The binder covers a mostly polar surface of NifT/FixU, where loops rich in acidic residues and studded with prolines lie beside a small patch of strand. The binder is a 121-residue nanobody, numbered sequentially along its chain rather than by an antibody scheme.

Target sequence: MKITIRKKGDAFEAYVPKKDLEEKVVAMEHPTLWGGWIRLANGWTFQMPDNDPETPLPITVDARKTSGGED

Starting nanobody: QVQLVESGGGLVQAGGSLRLSCAASGFTFSKYNFHWYRQAPGKEREWVAAIYVRKNRTHYADSVKGRFTISRDNAKNTVYLQMNSLKPEDTAVYYCNVNDPRTPYPYDHYWGQGTQVTVSS

Structure prediction before any mutation:
Amino acid sequence: MKITIRKKGDAFEAYVPKKDLEEKVVAMEHPTLWGGWIRLANGWTFQMPDNDPETPLPITVDARKTSGGED
Amino acid sequence: QVQLVESGGGLVQAGGSLRLSCAASGFTFSKYNFHWYRQAPGKEREWVAAIYVRKNRTHYADSVKGRFTISRDNAKNTVYLQMNSLKPEDTAVYYCNVNDPRTPYPYDHYWGQGTQVTVSS
Repeated sequence: MKITIRKKGDAFEAYVPKKDLEEKVVAMEHPTLWGGWIRLANGWTFQMPDNDPETPLPITVDARKTSGGED
Repeated sequence: QVQLVESGGGLVQAGGSLRLSCAASGFTFSKYNFHWYRQAPGKEREWVAAIYVRKNRTHYADSVKGRFTISRDNAKNTVYLQMNSLKPEDTAVYYCNVNDPRTPYPYDHYWGQGTQVTVSS
């Protein structure tokens, strides 16, 4: 699933173009957006691709929606 | 025939040190970021450390920062985790991890078999 990550002040926001959905990133497994899971304010969880910590934003990447472990 | 093989685990007293190794084969080692994870009994797997291709930058979980050091040796296709000042809370199976080189999906992980670290008080 494609998601677009933007920096908004000190935080990150995720946009899911296919759903026209924009949500704040509220937690990250790693100290960076990349390589681990992230959680959005609506409770959605994504497994992020690995990437360099200094990757410029905004960026659109392919990520796997995991929804906190349920189907 | 992608492989990650962790070794160097064992039993150590609190305050001691261990060095873990992750031997990699079947892909171009120098082009991949490497991560260490760990999983204690009854807990979720947690991220520990990363080493990145760019500038050999390293990152650490707060719980290990200052005590653990990740490094890589491209000539030996091996990643290391030097663990100093070990605590009972560090007891876990430690796993080496990369993006899976066998799949087109940029979020798929490949895991080694793990190596057990036990820290006694």

At the start, the nanobody's framework meets the target loop at E29 to P31, CDR1 and CDR2 lie along target D50 to E54, and CDR3 reaches the target's strands at Q47 and D62 to R64. All structures here are computed, and each substitution's effect is inferred from the modelled interface rather than measured. Every candidate alters the incumbent, meaning the best nanobody so far, and is compared with it.

What does N99S do in CDR3, where the asparagine only grazes target D50?

Prediction: It is strongly disfavored by the calculation, and no reliable pose emerges. So faint a contact does not explain so large a loss.

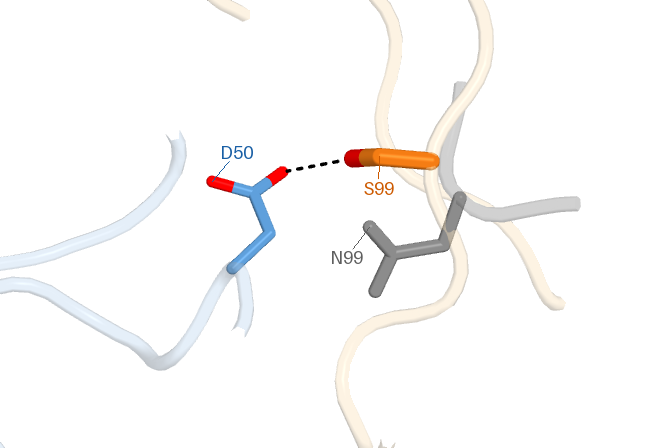
N99S near target D50, with the old side chain gray, the new one orange and target residues blue. Dashes in these pictures mark polar contacts in a single prediction; only those that persist from model to model count as bonds in the text.

How does N99Y fare, placing an aromatic ring at that same light contact with target D50?

Prediction: This candidate is a far poorer predicted binder, with no dependable placement on the target. Since both smaller and larger replacements fare badly, asparagine may help shape CDR3.

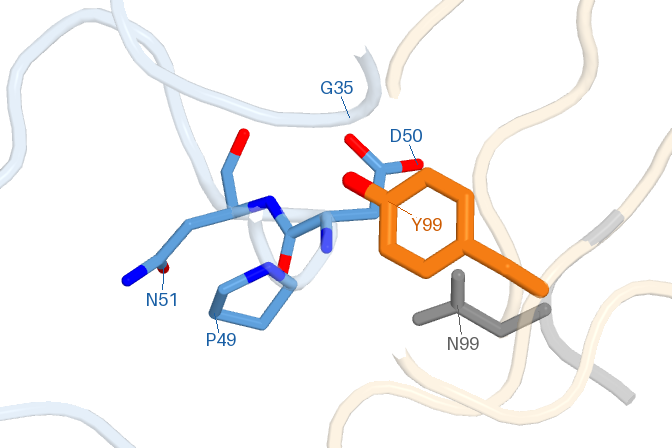
N99Y laid onto the earlier pose, with target G35, P49, D50 and N51.

In CDR1, N33 rests against target D50 and hydrogen-bonds to it. What follows from N33Y?

Prediction: The substitution is predicted to be very harmful, leaving the pose uncertain. A bulky ring probably cannot reproduce the close polar fit of a small amide.

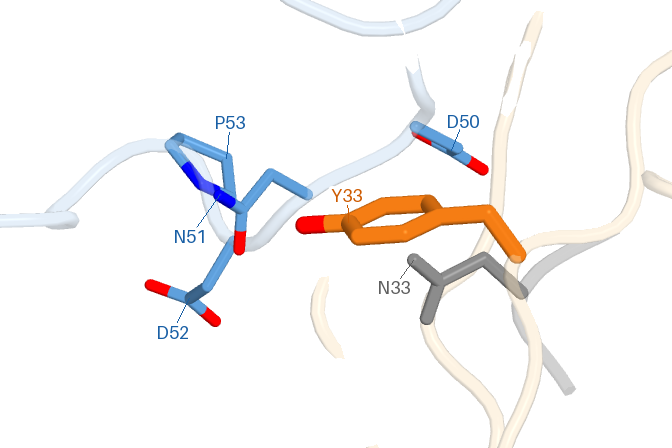
N33Y laid onto the earlier pose, with target D50 to P53.

In CDR2, Y52 lies against target P53. What is the effect of Y52L?

Prediction: The nanobody is much less likely to bind, by the model, and finds no convincing pose. Aromatic faces pair well with proline rings, an interaction leucine may be unable to replace.

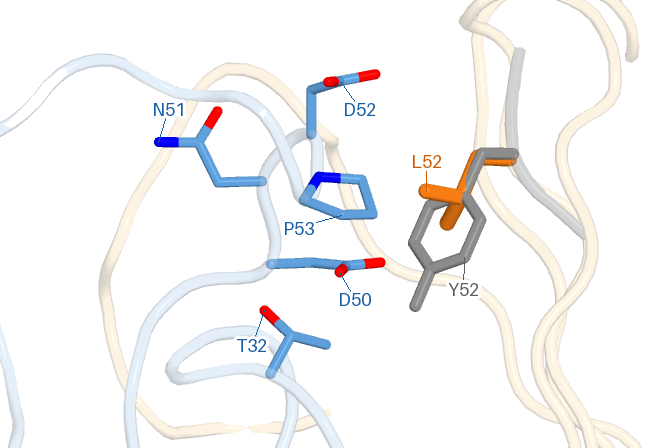
Y52L laid onto the earlier pose, with target T32 and D50 to P53.

Y107 in CDR3 spans target Q47, D62, A63 and R64. What happens when Y107F removes its hydroxyl?

Prediction: The candidate is a poorer predicted binder. Phenylalanine keeps the other contacts but loses target Q47, and binder H109 loses its hydrogen bond to the target's G35 backbone. The hydroxyl may help seat CDR3 on this polar patch.

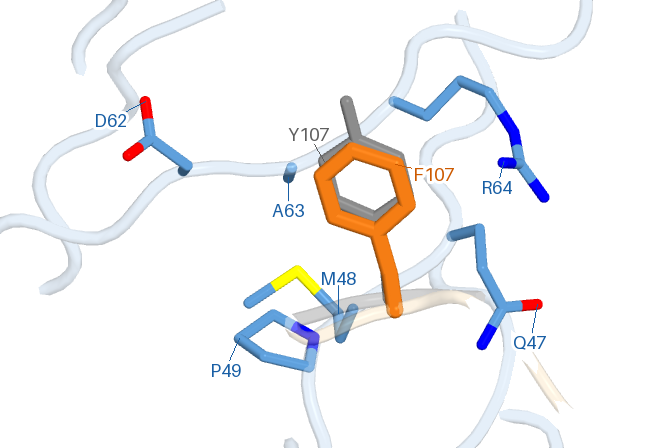
Y107F with target Q47 to P49 and D62 to R64.

H109 in CDR3 hydrogen-bonds to target Q47 and the backbone of target G35. What does H109R bring?

Prediction: It is strongly favored by the calculation, and this candidate becomes the incumbent. Arginine trades those bonds for packing and a salt bridge with target D50, while binder H35 settles against target H30 and D50. A long, positive side chain plausibly suits this acidic loop.

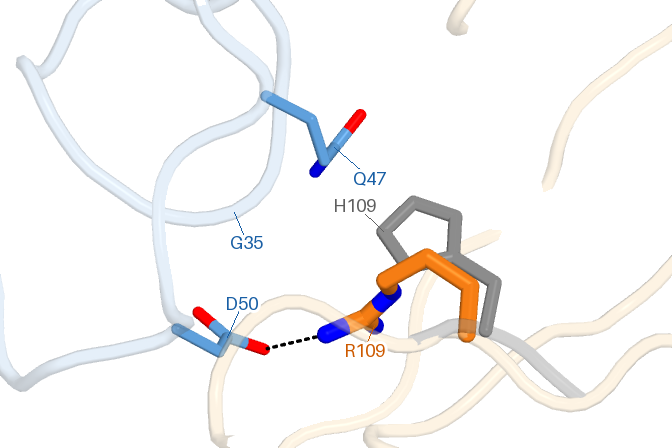
H109R with target G35, Q47 and D50.

With R109 carried forward, what comes of Y52V, at the tyrosine resting on target P53?

Prediction: The result is a much poorer predicted binder that cannot be placed with confidence. Valine, like leucine, is hydrophobic but lacks the flat ring this contact seems to need.

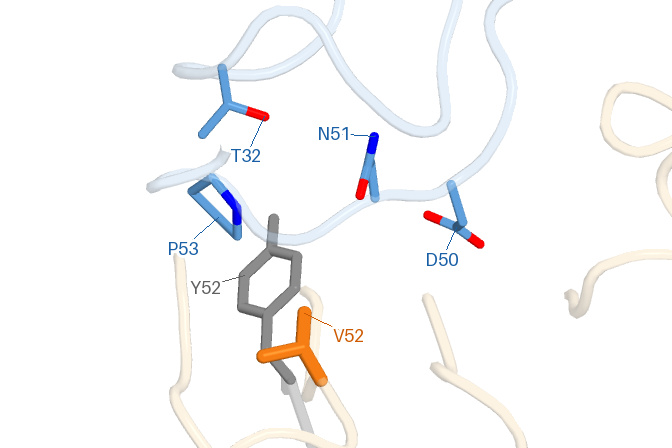
Y52V with target T32, D50, N51 and P53.

D108 in CDR3 just brushes target R64. How does the neutral amide of D108Q compare?

Prediction: It is predicted to be very harmful. Glutamine holds no lasting target contact. Binder R109 gives up its salt bridge with target D50 and engages target Q47, while binder N99 leans on D50. The aspartate may help organize CDR3.

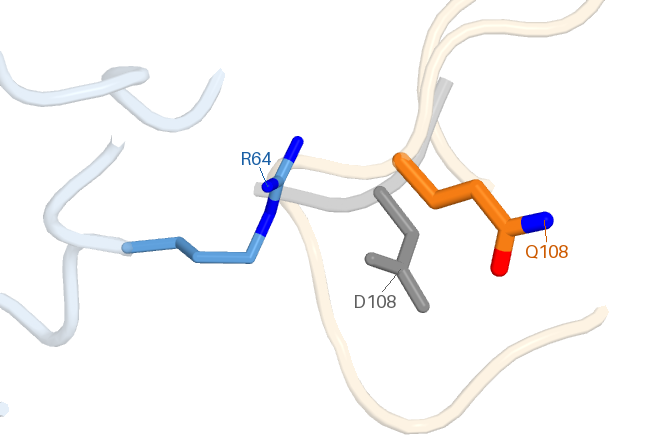
D108Q with target R64.

Binder N33 sits against target D50 in the incumbent. What if N33K puts a positive charge there?

Prediction: The candidate is far less likely to bind, by the model, and has no trustworthy pose. As with tyrosine, size may be the obstacle, even with an opposite charge nearby.

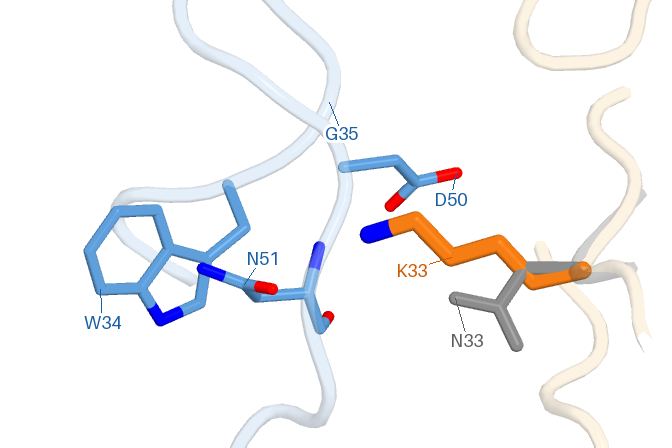
N33K laid onto the earlier pose, with target W34, G35, D50 and N51.

What does Y107G do, removing the side chain that covers target Q47, D62, A63 and R64?

Prediction: It is disfavored by the calculation. Glycine only skims the surface, and binder R109 turns from target D50 to target E29 and Q47. Together with Y107F, this suggests that the complete tyrosine helps position the loop.

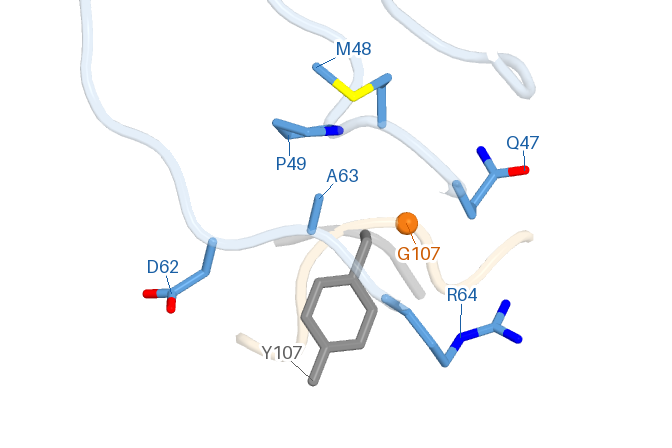
Y107G with target Q47 to P49 and D62 to R64.

How does Y52R fare, exchanging the ring on target P53 for a long, basic side chain?

Prediction: This substitution is predicted to be highly harmful, and no clear pose results. Acidic neighbors on the target apparently do not compensate for losing the aromatic contact with proline.

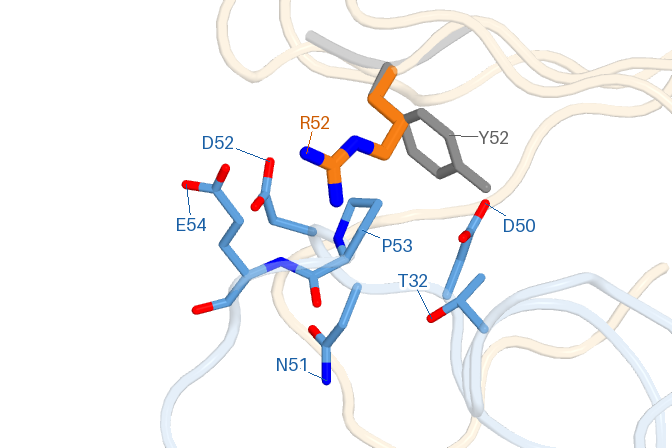
Y52R laid onto the earlier pose, with target T32 and D50 to E54.

P106 in CDR3 lies against target P49 and D62. What follows from P106K?

Prediction: The candidate is a better predicted binder and becomes the incumbent, carrying P106K/H109R. Lysine keeps the contact with target P49, hydrogen-bonds to target N51 and forms a backbone-to-backbone hydrogen bond with target D50. Replacing proline supplies a backbone NH and more flexibility, which may matter as much as the charge.

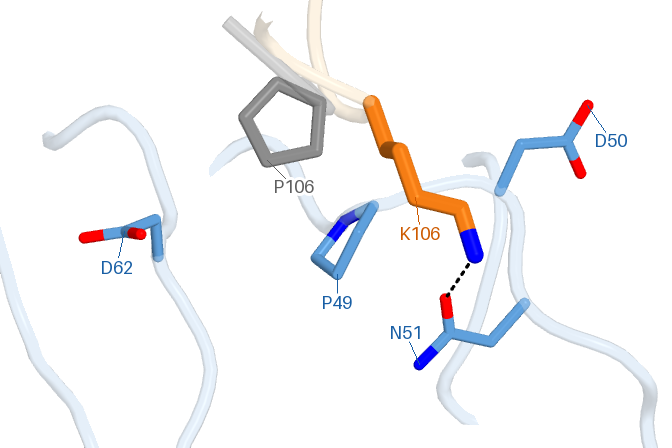
P106K with target P49, D50, N51 and D62.

On this incumbent, what is the effect of D108G, at the aspartate that lightly touches target R64?

Prediction: It is heavily disfavored by the calculation. Glycine makes no steady contact, and binder K106 loses its hold on target P49, D50 and N51, although binder R57 and N99 gain contacts. Without the aspartate, CDR3 appears to rearrange.

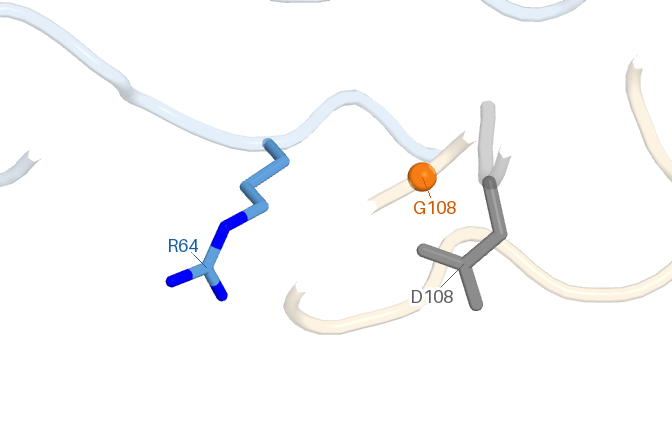
D108G with target R64.

And D108A, which leaves a methyl group at that glancing contact with target R64?

Prediction: This nanobody is much less likely to bind, by the model. Alanine has no stable target partner. Binder H59 loses target P31 and binder K106 its bond to target N51, while binder R57 gains packing on target E54. All three replacements remove a negative charge, which may support the loop or attract R64 from a distance.

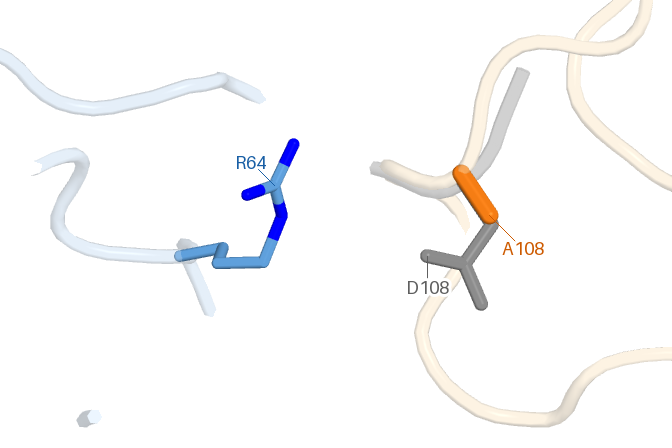
D108A with target R64.

Binder N99 sits at the edge of target D50. What happens with N99D, similar in shape but charged?

Prediction: It is predicted to be very harmful. The pose shifts and the aspartate has no persistent target contact. Binder N33, W47 and R54 lose interactions with target D50, E29 and E54, respectively. Repulsion may contribute, but the serine and tyrosine results suggest a need for the amide itself.

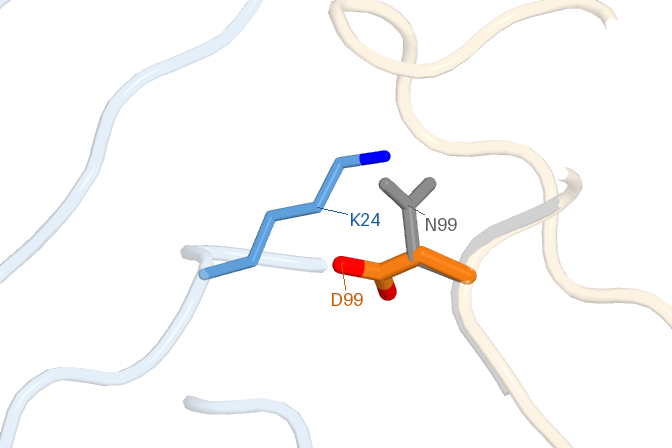
N99D with target K24, the old binder laid onto the new pose.

H35 in CDR1 contacts target H30 and D50, hydrogen-bonding to the latter. What does H35K do?

Prediction: It yields a far poorer predicted binder. Lysine keeps target H30 and forms a salt bridge with target D50. Despite some gains elsewhere, binder N33 loses its bond to the D50 backbone, binder W47 its contact with target E29, and binder K106 its bond to target N51. The compact histidine probably fits its neighbors better.

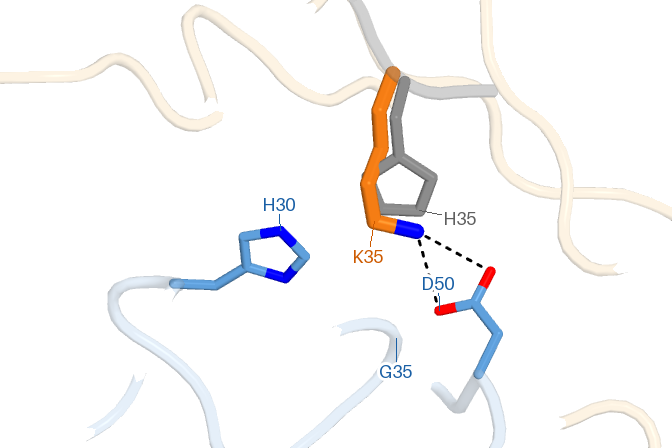
H35K with target H30, G35 and D50.

The best design overall is P106K/H109R, a far better predicted binder than the start, with a confidently modelled interface.

Final nanobody: QVQLVESGGGLVQAGGSLRLSCAASGFTFSKYNFHWYRQAPGKEREWVAAIYVRKNRTHYADSVKGRFTISRDNAKNTVYLQMNSLKPEDTAVYYCNVNDPRTPYKYDRYWGQGTQVTVSS

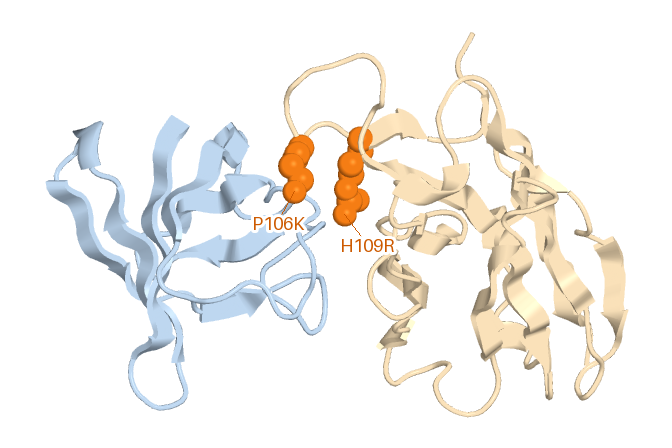
The whole final complex, with the target pale blue, the binder pale orange and the side chains changed by P106K/H109R as orange spheres.

The predictions favor a binder that fits closely around the target loop from P49 to E54. Compact, polar N33 and H35 on the binder meet target D50, aromatic Y52 covers target P53, and basic R54, K55 and R57 pair with target E54. Framework Y37 and W47, together with H59, cover target E29 to T32.

In CDR3, the calculation prefers tyrosine at 107 over the target's strands, and lysine at 106, whose backbone can bond to the target loop. Arginine at 109 gives the largest predicted gain, although its salt bridge with target D50 is not among the final model's main contacts, so its role remains uncertain.

The predictions argue against enlarging binder N33, removing the ring of Y52, or replacing N99 and D108 merely because they make little contact. They also argue against adding positive charge wherever the target is acidic: it is favored at binder positions 106 and 109, but strongly disfavored at 33, 35 and 52.